The target is exosporium protein C, in a stretch that may be only one of its domains.

Target sequence: MKTIEVYTTNDKFVVRTEDFEPALLNKELNNGEITTVLIDYLIISRLDVKRVVVLDEIVDNSVKKVKVSLRNGQSVEIPVEADFDIKFLNAQLNSSSVTTVLIGSNIYQKFEVVQVVLIKEEPKEPEQPPVTEPEQPTDPVTPPTTEETPGTTEQL

Starting binder, a nanobody: QVQLVESGGGLVQAGDSLRLSCAASGRINDDYSMAWFRQAPGKEREFVAAIPLIVGTTYYADSVRGRFTISKDNAKNTVNLRMNSLKSEDTAIYYCAAERLATSYTTRYAKNYDYWGQGTQVTVSS

Predicted complex (target, then binder):
């Protein structure tokens, strides 16, 4: 049983299904021979599907991850297989025949993807009990808290 | 529609080399990954090697890494499998397959492949 979110231009739908096959769905979303896709109870125009994201994905700290930044300003970390090939993804993002890409178990329209960063974990060193406070900056030199204040020159 | 036709199978002795070719009829563009799978009698079909055409990176099963080489010939629209240092356990029917819009992790699994050849027998005698 998987819970997925299907994002269209103006709507978000929640689907619970036992038969989620994201690689197959991504192939349908890129199939110029069809007009709509069926996702459980949803019939959606193929080109209106912006994102399909899985919510109950198991994340292991030892797995390779990517950070995906989206056009709406959100970022998400997505676990990927050990043999994930960022060059392969880059080539698909640059292909004129590709509408959506599969990253991990999630599907994104190509133009929703602004940035993909491969996160490489360093080997974990044995932990030592702290015996003294490590050298670290004292409070006043830390960057200020970045809270927005009204009236900045930020533009929409 | 894509049709795939394998050739180059046969009977060889252990230690020999053999080259398989897979000819595609129809339009194969850069969106495809081409692969070889094999099936020995009484066993499940297993992944051998793949080459996604959009990037050209090659993937191999551990049992064949260093002995087999997958390559593409764009002029002939063929994908070849050069098999060196053959062993009796390489005996199988070898299938060419094509998957549209593969990823690095879908390319190893037969269920993701859209088109299949009819297979060519490779027999390695000891």
């Amino acid at each position: 049983m998987k819970t997925i979110e299907v994002y269209t231009t103006n709507d978000k739908f929640v689907v619970r299904t036992e038969d989620f096959e994201p690689a197959l769905l991504n192939k349908e979303l890129n199939n110029g021979e069809i007009t709509t896709v069926l996702i459980d109870y949803l019939i959606i125009s193929r080109l209106d599907v912006k994102r399909v994201v899985v919510l109950d994905e198991i994340v292991d700290n030892s797995v390779k991850k990517v950070k995906v930044s989206l056009r709406n300003g959100q970022s998400v970390e997505i676990p990927v297989e050990a043999d994930f090939d960022i060059k392969f993804l880059n080539a698909q993002l640059n292909s004129s025949s590709v509408t959506t890409v599969l990253i991990g178990s999630n599907i994104y329209q190509k133009f929703e993807v602004v940035q993909v960063v491969l996160i490489k974990e360093e080997p974990k060193e044995p932990e030592q009990p702290p015996v003294t406070e490590p050298e670290q900056p004292t409070d006043p030199v830390t960057p200020p808290t970045t809270e927005e204040t009204p009236g900045t020159t930020e533009q929409l | 529609q894509v049709q795939l036709v394998e050739s180059g199978g046969g009977l060889v002795q252990a230690g020999d080399s053999l080259r398989l070719s897979c000819a595609a009829s129809g339009r194969i563009n850069d969106d495809y990954s081409m692969a070889w799978f094999r099936q020995a009698p009484g066993k499940e079909r297993e992944f051998v090697a793949a080459i996604p055409l959009i990037v050209g990176t090659t993937y191999y099963a551990d049992s064949v890494r260093g002995r087999f080489t997958i390559s593409k010939d764009n002029a002939k629209n063929t994908v070849n499998l050069r098999m060196n240092s053959l062993k009796s356990e390489d005996t199988a029917i070898y299938y060419c397959a094509a998957e549209r819009l593969a990823t690095s992790y879908t390319t190893r699994y037969a269920k993701n492949y859209d088109y299949w050849g009819q297979g060519t027998q490779v027999t390695v005698s000891s």

Every structure and every effect on binding described here is the output of a prediction model, not a laboratory measurement, so whether any of these designs really binds is unknown.

## Trial 1: S104K

Residues are numbered straight along each chain, not by an antibody scheme. The first substitution falls in the binder's third CDR loop (CDR3), where Ser104 lies against the target's Phe84 and its side chain hydrogen-bonds to the backbone of the target's Asp83 and Asp85. S104K puts a long, positively charged side chain there.

The candidate underperforms the starting design in silico, so the starting design remains the current lead. The model does not settle on a clear placement, leaving no new contacts to read. The likely reason is size: a long lysine does not simply take over from a small serine, even beside acidic residues.

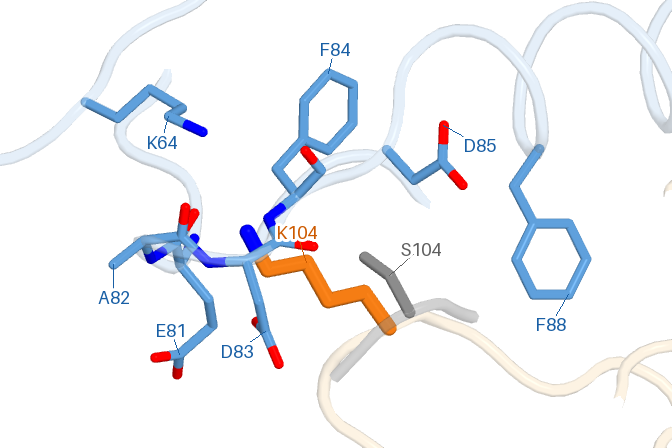
Close-up of S104K laid onto the earlier design's pose, with the old side chain in gray, the new one in orange and target residues, including Asp83, Phe84 and Asp85, in blue. Here and below, any dashes link polar atoms that lie close in one sampled model; the text follows the consensus of the predictions, so the two can differ.

## Trial 2: S104V

The same serine is exchanged again, this time for valine, which is compact but greasy. The contacts at stake are unchanged: hydrogen bonds to the backbone of the target's Asp83 and Asp85, and contact with Phe84.

This substitution is also expected to hurt, and the current lead stays in place. Again the predicted pose is too uncertain to interpret. Valine cannot form hydrogen bonds through its side chain, which probably matters at a spot where serine made two.

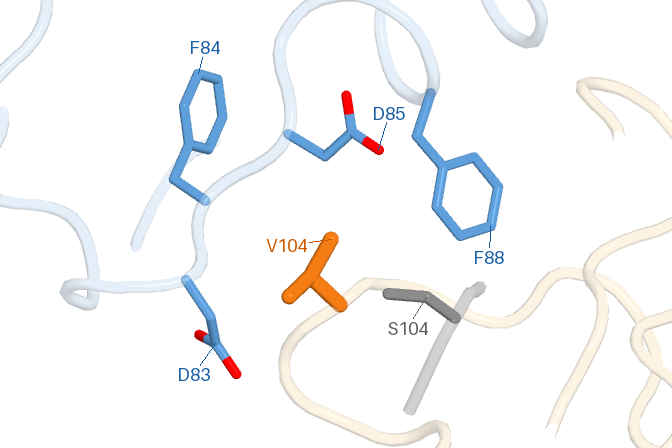
Close-up of S104V, with the target's Asp83, Phe84, Asp85 and Phe88.

## Trial 3: N112Y

Asn112 sits near the end of CDR3. Its backbone, not its side chain, hydrogen-bonds to the target's Lys27. N112Y introduces a large aromatic ring.

The modelled interaction gets much stronger, and N112Y is carried forward in a new current lead. The pose shifts, and Tyr112 now covers the target's Ala23 and Leu24. Elsewhere, the backbone of Arg100 gains a hydrogen bond to Lys27 and Ala102 reaches Phe88, while Tyr105 lets go of Gly104 and Asp114 loses its salt bridge with Lys27. The gain plausibly comes from an aromatic side chain covering nonpolar surface that asparagine left unused.

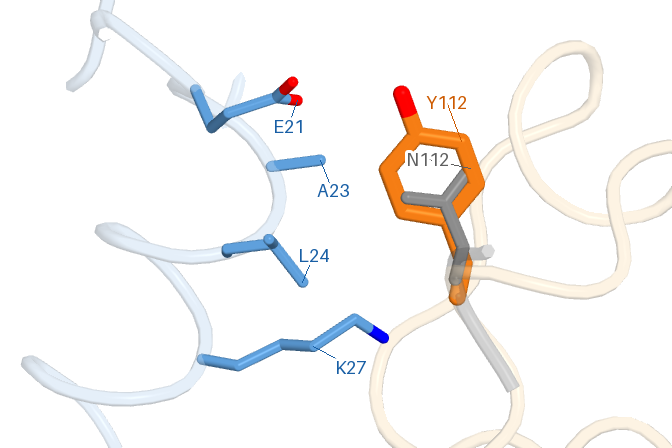
Close-up of N112Y, with the target's Glu21, Ala23, Leu24 and Lys27.

## Trial 4: K111R

Next to the new tyrosine, the binder's Lys111 forms a salt bridge with the target's Glu21. K111R swaps one positively charged side chain for another.

The prediction hardly moves, and the current lead is kept without this substitution. Arg111 makes the same salt bridge with Glu21, although Ala102 loses its contact with Phe88. Since both side chains carry a positive charge, either can presumably answer the glutamate.

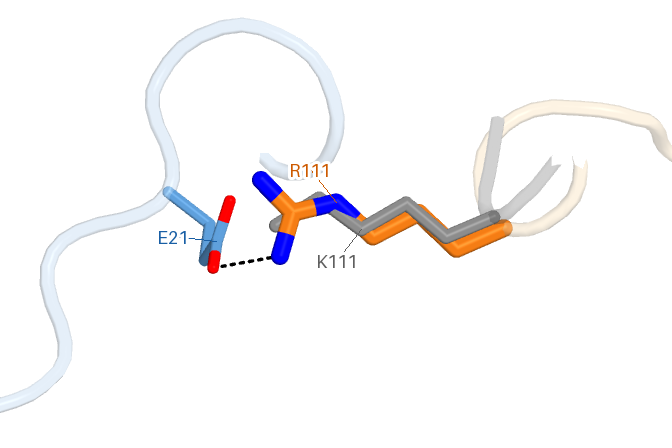
Close-up of K111R, with the target's Glu21.

## Trial 5: T103S

Thr103, in the middle of CDR3, rests against the target's Leu102. T103S removes one methyl group and keeps the hydroxyl.

The candidate comes out level with the current lead, which is retained. Ser103 has only marginal contact with Phe88 and Leu102, but Ile54 now meets Gln92, Val55 meets Lys87 and Ser104 meets Phe84. The change in the side chain is small, which fits a small effect.

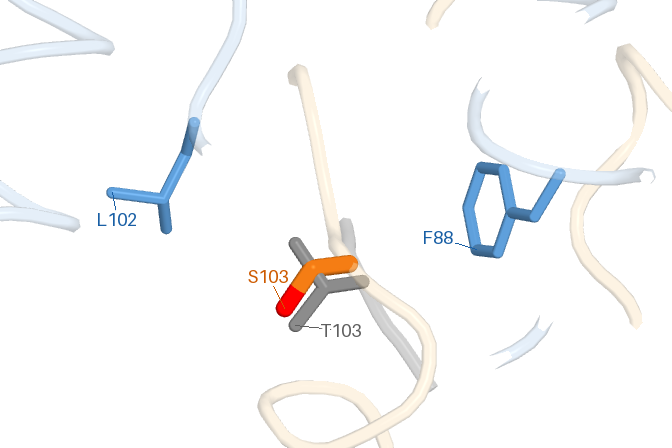
Close-up of T103S, with the target's Phe88 and Leu102.

## Trial 6: R100K

Arg100, in CDR3, makes two hydrogen bonds in the current lead: its backbone bonds to the target's Lys27, and its side chain to the backbone of Asn30. R100K keeps the charge but changes the group that carries it.

In the prediction this is a draw, and the current lead stands. The pose shifts. Lys100 keeps the backbone bond to Lys27 but loses the one to Asn30, and Asp31 drops its bond to Ser95. Ile54 gains contact with Gln92, and Val55 with Lys87. The surviving bond belongs to the backbone, so it need not depend on which side chain is present.

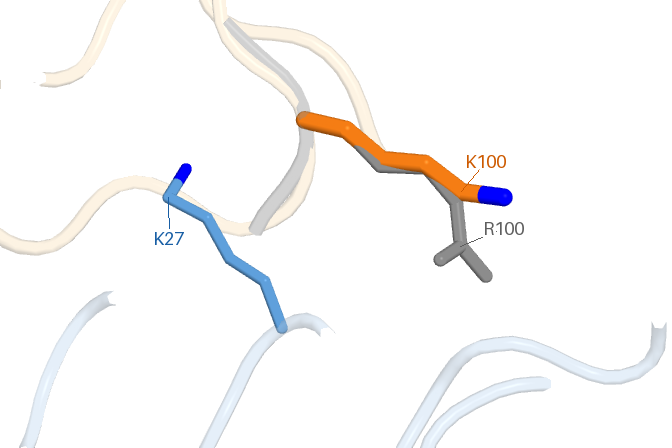
Close-up of R100K, with the earlier binder laid onto this candidate's pose and the target's Lys27 shown.

## Trial 7: I54V, Y59A and T106I

Three substitutions arrive together. In the second CDR loop (CDR2), Ile54 touches the target's Ala91 and Tyr59 hydrogen-bonds to Asp85. In CDR3, Thr106 has only a glancing contact with Ala23. The replacements are valine, alanine and isoleucine.

The modelled interaction gets far weaker, and none of the three is carried forward. Val54 still reaches Phe88 and Ala91, but Ala59 has no lasting contact and Ile106 only grazes Asp83. The pose shifts; Glu99, Leu101 and Ala102 lose contacts with Lys27, Asn30 and Phe88 respectively, despite new contacts from Val55, Thr57 and Arg100. With three changes at once, the drop cannot be pinned on any one.

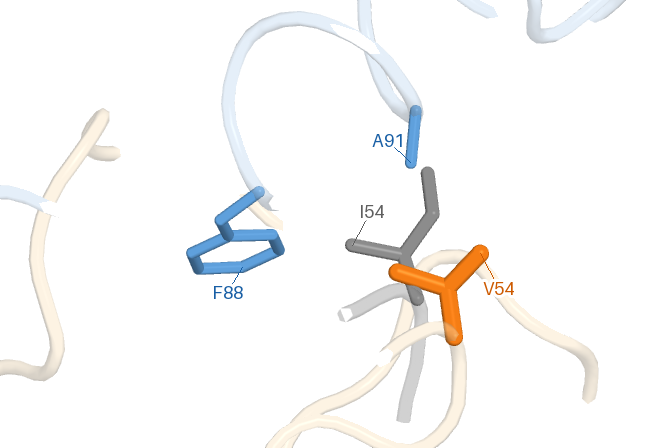
Close-up of I54V, with the earlier binder laid onto this candidate's pose and the target's Phe88 and Ala91 shown.

## Trial 8: T106I

Here one member of that trio is tested alone. Thr106 merely brushes the target's Ala23, and T106I replaces its polar hydroxyl with a larger greasy side chain.

The substitution is expected to hurt badly, and the current lead is unchanged. No dependable pose emerges. So slight a contact does not explain so large a loss. Still, T106I alone is enough to account for a drop like the previous one, which leaves I54V and Y59A unjudged.

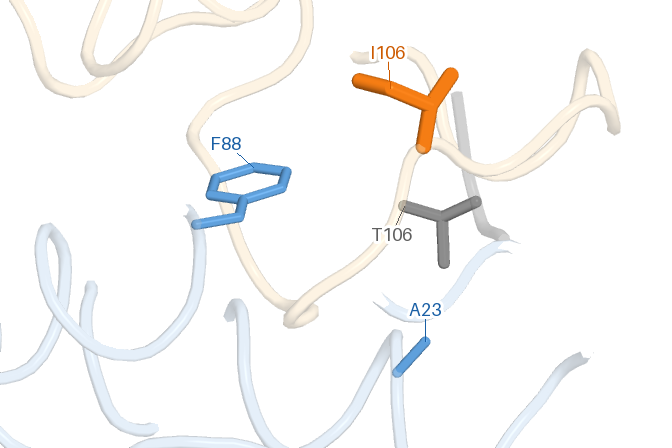
Close-up of T106I, with the target's Ala23 and Phe88.

## Trial 9: P52T, Y59Q and Y112S

This candidate changes two CDR2 residues and one in CDR3. Pro52 lies against the target's Phe88, Tyr59 hydrogen-bonds to Asp85, and Tyr112 covers Ala23 and Leu24. Their replacements, threonine, glutamine and serine, are all polar.

It falls far behind the current lead, which stays as it was. The model offers no trustworthy placement for any of the three new side chains. Losing the ring at 112 may well contribute, since serine cannot cover the same nonpolar surface, but the individual effects are not separated.

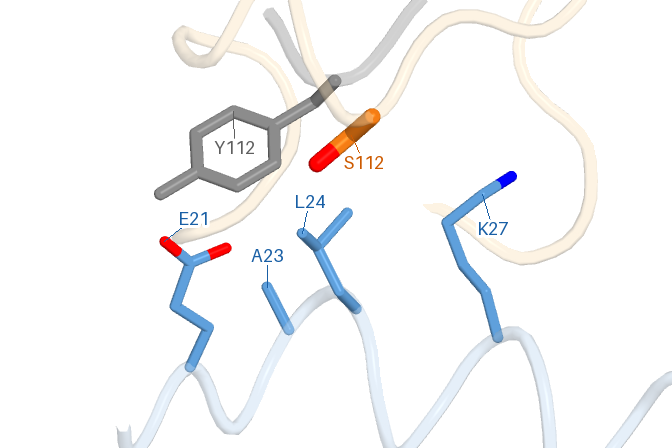
Close-up of Y112S, with the target's Glu21, Ala23, Leu24 and Lys27.

## Trial 10: D114E

Asp114, at the far end of CDR3, is only just within reach of the target's Lys27 in the current lead. D114E keeps the negative charge and lengthens the side chain.

Predicted binding is essentially unchanged, and the current lead is kept. Glu114 finds no steady partner on the target, while Ser104 gains contact with Asp83 and Tyr112 with Lys27. A residue that contributes so little contact probably has little to lose.

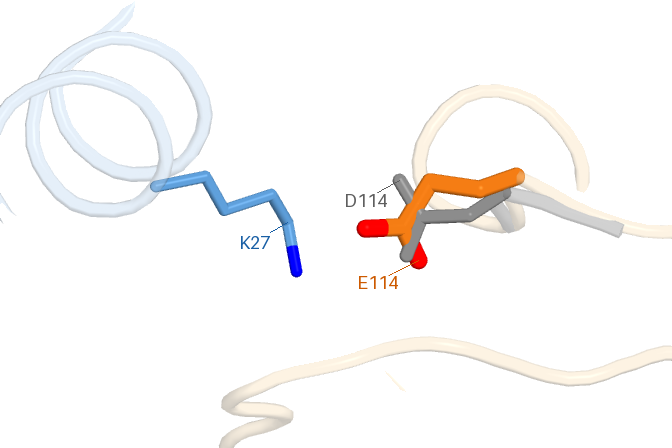
Close-up of D114E, with the target's Lys27.

## Trial 11: T106D

Position 106 is revisited. Thr106 still has only its light contact with the target's Ala23, and T106D supplies a negatively charged side chain in place of the earlier greasy one.

The candidate comes out behind in the prediction, and the current lead holds. Asp106 keeps the same faint contact with Ala23, though the pose shifts. The contacts do not explain the loss.

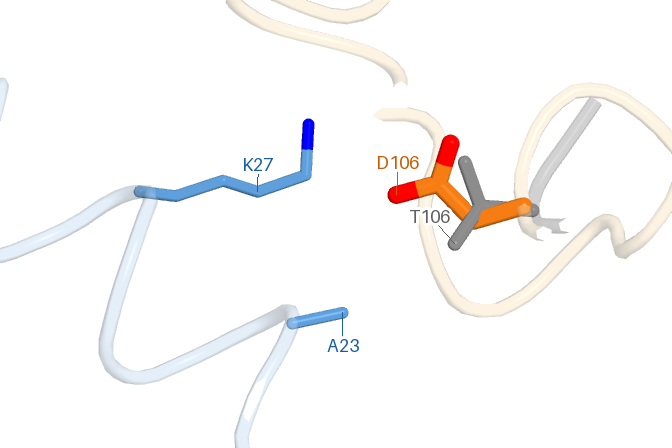
Close-up of T106D, with the target's Ala23 and Lys27.

## Trial 12: L101Y, T103S and K111R

Three CDR3 substitutions are combined. Leu101 lies against the target's Lys27 and Asn30, Thr103 against Leu102, and Lys111 pairs with Glu21. T103S and K111R have been seen singly; L101Y is new.

The candidate outperforms the current lead by a wide margin in silico, and all three substitutions are carried forward. Tyr101 keeps both of leucine's contacts and adds a hydrogen bond to the backbone of Asn30. Ser103 touches Phe88 and Leu102 lightly, and Arg111 holds Glu21. Ile54 and Val55 gain contacts with Gln92, Lys87 and Ala91, while Asp31 loses its bond to Ser95 and Arg100 its bond to Asn30. Because T103S and K111R were each neutral alone, the larger side chain at 101 is the likeliest source of the gain, though L101Y is never isolated.

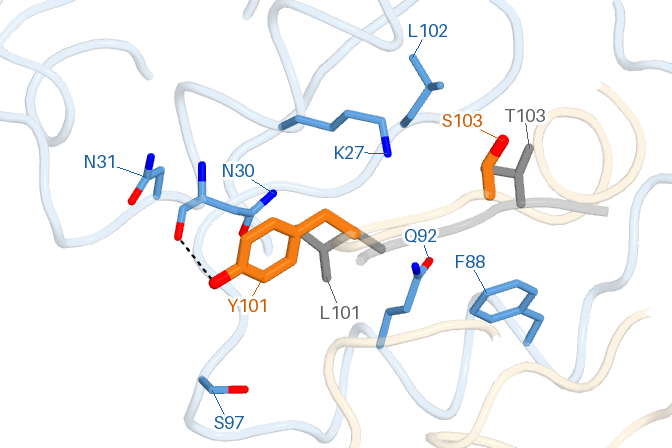
Close-up of L101Y and T103S, with target residues including Lys27, Asn30, Phe88 and Leu102.

## Trial 13: E99V, S103H and Y112T

All three positions lie in CDR3. Glu99 forms a salt bridge with the target's Lys27, Ser103 lightly meets Phe88 and Leu102, and Tyr112 covers Ala23, Leu24 and Lys27. Valine, histidine and threonine take their places.

The modelled interaction gets far weaker, and the current lead survives intact. His103 does settle against Leu102, but Val99 and Thr112 keep only traces of contact with Lys27. Asp114 regains a salt bridge with that lysine, evidently without compensating. Loss of both a charge partner and an aromatic ring would fit the result, but the shares are unknown.

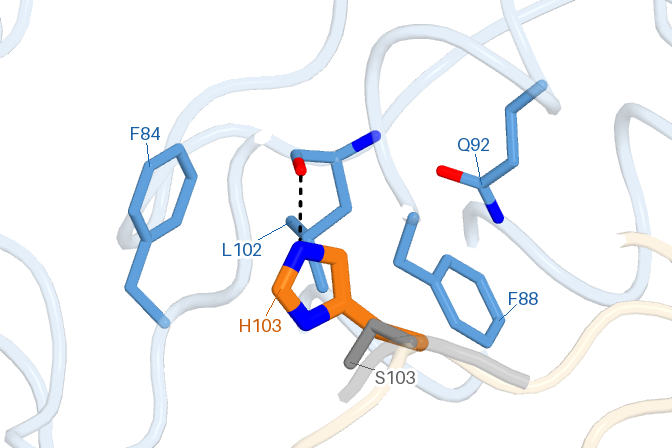
Close-up of S103H, with the earlier binder laid onto this candidate's pose and the target's Phe84, Phe88, Gln92 and Leu102 shown.

## Trial 14: I54Y

In CDR2, Ile54 now nestles against the target's Phe88, Ala91 and Gln92. I54Y substitutes a bulkier aromatic side chain that also carries a hydroxyl.

This substitution is expected to hurt, and isoleucine stays in the current lead. Yet Tyr54 keeps all three contacts and adds a hydrogen bond to Gln92. Ser104 gains contact with Phe88, and Val55 loses Lys87. These contacts do not account for the decline; an extra hydrogen bond is no guarantee of a better prediction.

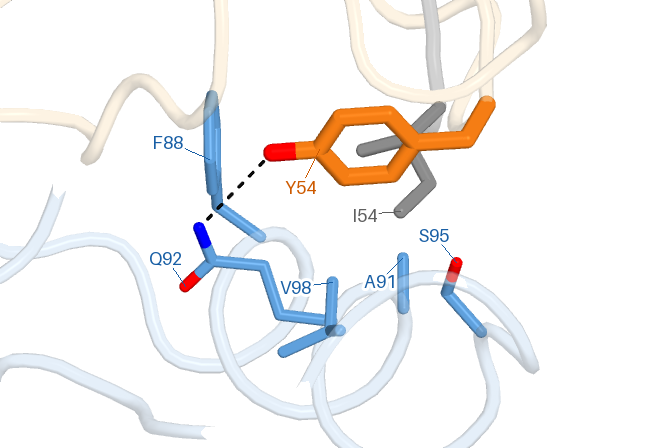
Close-up of I54Y, with the target's Phe88, Ala91, Gln92, Ser95 and Val98.

## Trial 15: D31N, Y101Q and Y112S

Asp31, in the first CDR loop (CDR1), hydrogen-bonds to the target's Ser97. Tyr101 touches Lys27 and Asn30 and bonds to the backbone of Asn30, while Tyr112 covers Ala23, Leu24 and Lys27. The candidate replaces them with asparagine, glutamine and serine.

It underperforms by a large margin in silico, and nothing is carried forward. No new contact can be read with confidence. Two aromatic rings vanish together, a plausible cause, but the design cannot say which substitution matters most.

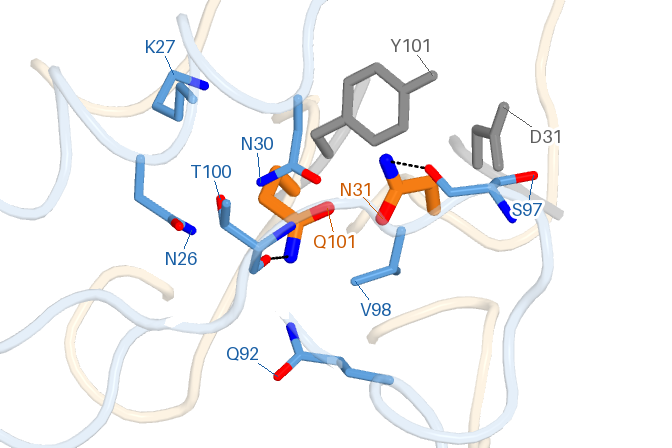
Close-up of Y101Q and D31N, with target residues including Lys27, Asn30 and Ser97.

## Trial 16: Y101W

Tyr101 is now changed alone. It touches the target's Lys27 and Asn30 and hydrogen-bonds to the backbone of Asn30. Y101W keeps an aromatic side chain but makes it larger.

The prediction calls it even, so the current lead keeps its tyrosine. Trp101 gives up the hydrogen bond and spreads over Lys27, Asn30 and Asn31. Broader aromatic contact may offset the lost bond.

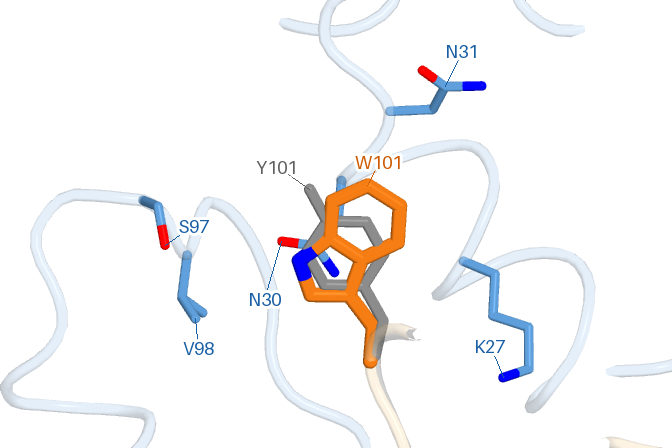
Close-up of Y101W, with the target's Lys27, Asn30, Asn31, Ser97 and Val98.

## Trial 17: T107I

Thr107, beside the sensitive Thr106 in CDR3, barely meets the target's Phe88. T107I exchanges its hydroxyl for a larger greasy side chain.

The candidate comes out clearly ahead in the prediction and becomes the current lead. Ile107 itself still has only light contact with Phe88. Elsewhere, Arg27 forms a salt bridge with Glu33, and Thr57 touches and hydrogen-bonds to Asp85, while Ile54 leaves Gln92. A greasy side chain suits the neighborhood of a phenylalanine, but the local contacts explain the gain only weakly.

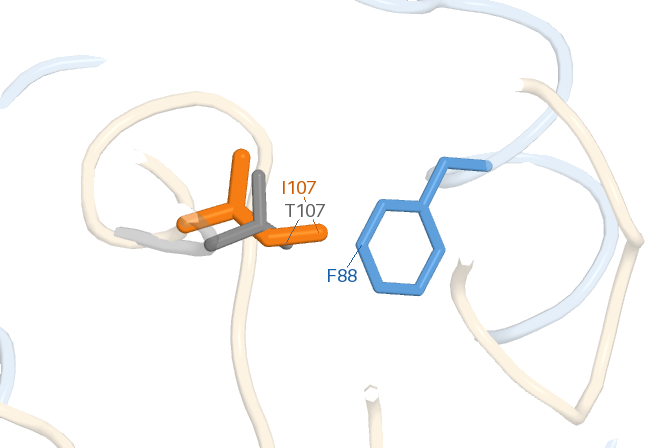
Close-up of T107I, with the target's Phe88.

## Trial 18: Y101R

Tyr101 is tested once more. In the current lead it lies against the target's Asn30 and hydrogen-bonds to that residue's backbone. Y101R replaces the ring with a long, positively charged side chain.

Predicted binding stays where it was, and the current lead is not replaced. Arg101 touches Lys27 and Asn30 and hydrogen-bonds to Ser97 and to the backbone of Asn30 and Ser97. Meanwhile, Arg27 loses its salt bridge with Glu33, Ala102 its contact with Phe88, and Tyr112 a hydrogen bond to Glu21. The local gains are probably offset by these losses.

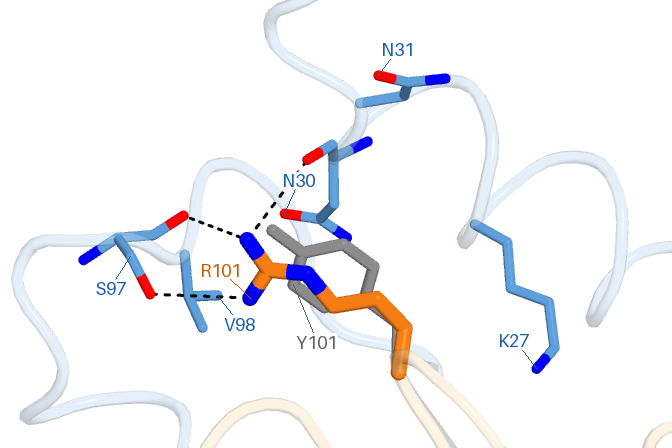
Close-up of Y101R, with the target's Lys27, Asn30, Asn31, Ser97 and Val98.

## The best design

The overall best is the candidate from the T107I trial, which carries L101Y, T103S, T107I, K111R and N112Y. It is predicted to bind far better than the starting design.

Best design: QVQLVESGGGLVQAGDSLRLSCAASGRINDDYSMAWFRQAPGKEREFVAAIPLIVGTTYYADSVRGRFTISKDNAKNTVNLRMNSLKSEDTAIYYCAAERYASSYTIRYARYYDYWGQGTQVTVSS

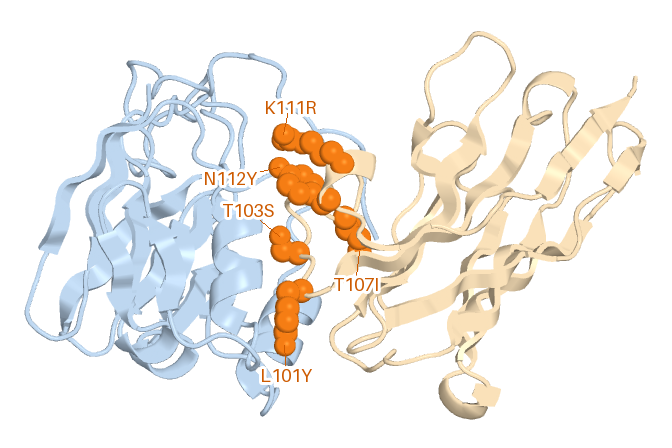
The whole complex, with the target in pale blue, the binder in pale orange and the side chains that differ from the start as orange spheres.

## What this target wants from a binder

The predictions favor a CDR3 that does most of the work, supported by CDR2. Position 112 wants a large aromatic side chain over the target's Ala23 and Leu24: tyrosine brought a large gain alone, and every candidate that replaced it with serine or threonine fell far behind, though always with other changes. Position 101 appears to want a large side chain near Asn30, with tyrosine, tryptophan and arginine predicted to be equivalent.

Charge should be matched. A positive side chain at 111 suits Glu21, whether lysine or arginine. Glu99 faces Lys27 and Arg108 faces Asp83, so keeping them is sensible, although Glu99 was changed only in company and Arg108 never.

Some positions favor restraint. Ser104 should stay small and able to hydrogen-bond near Asp83 and Asp85, since both lysine and valine were predicted to be worse. Thr106 is best left alone, as neither a greasy nor an acidic replacement was tolerated, for reasons the contacts do not reveal. Its neighbor 107, by contrast, favors isoleucine. In CDR2, isoleucine at 54 is preferred to tyrosine against Phe88 and Ala91, and Tyr59 is worth keeping for Asp85, though its own contribution was never isolated.

Above all, the predictions warn against judging a substitution by its contacts alone: some added contacts and gained nothing, while others changed few and mattered greatly.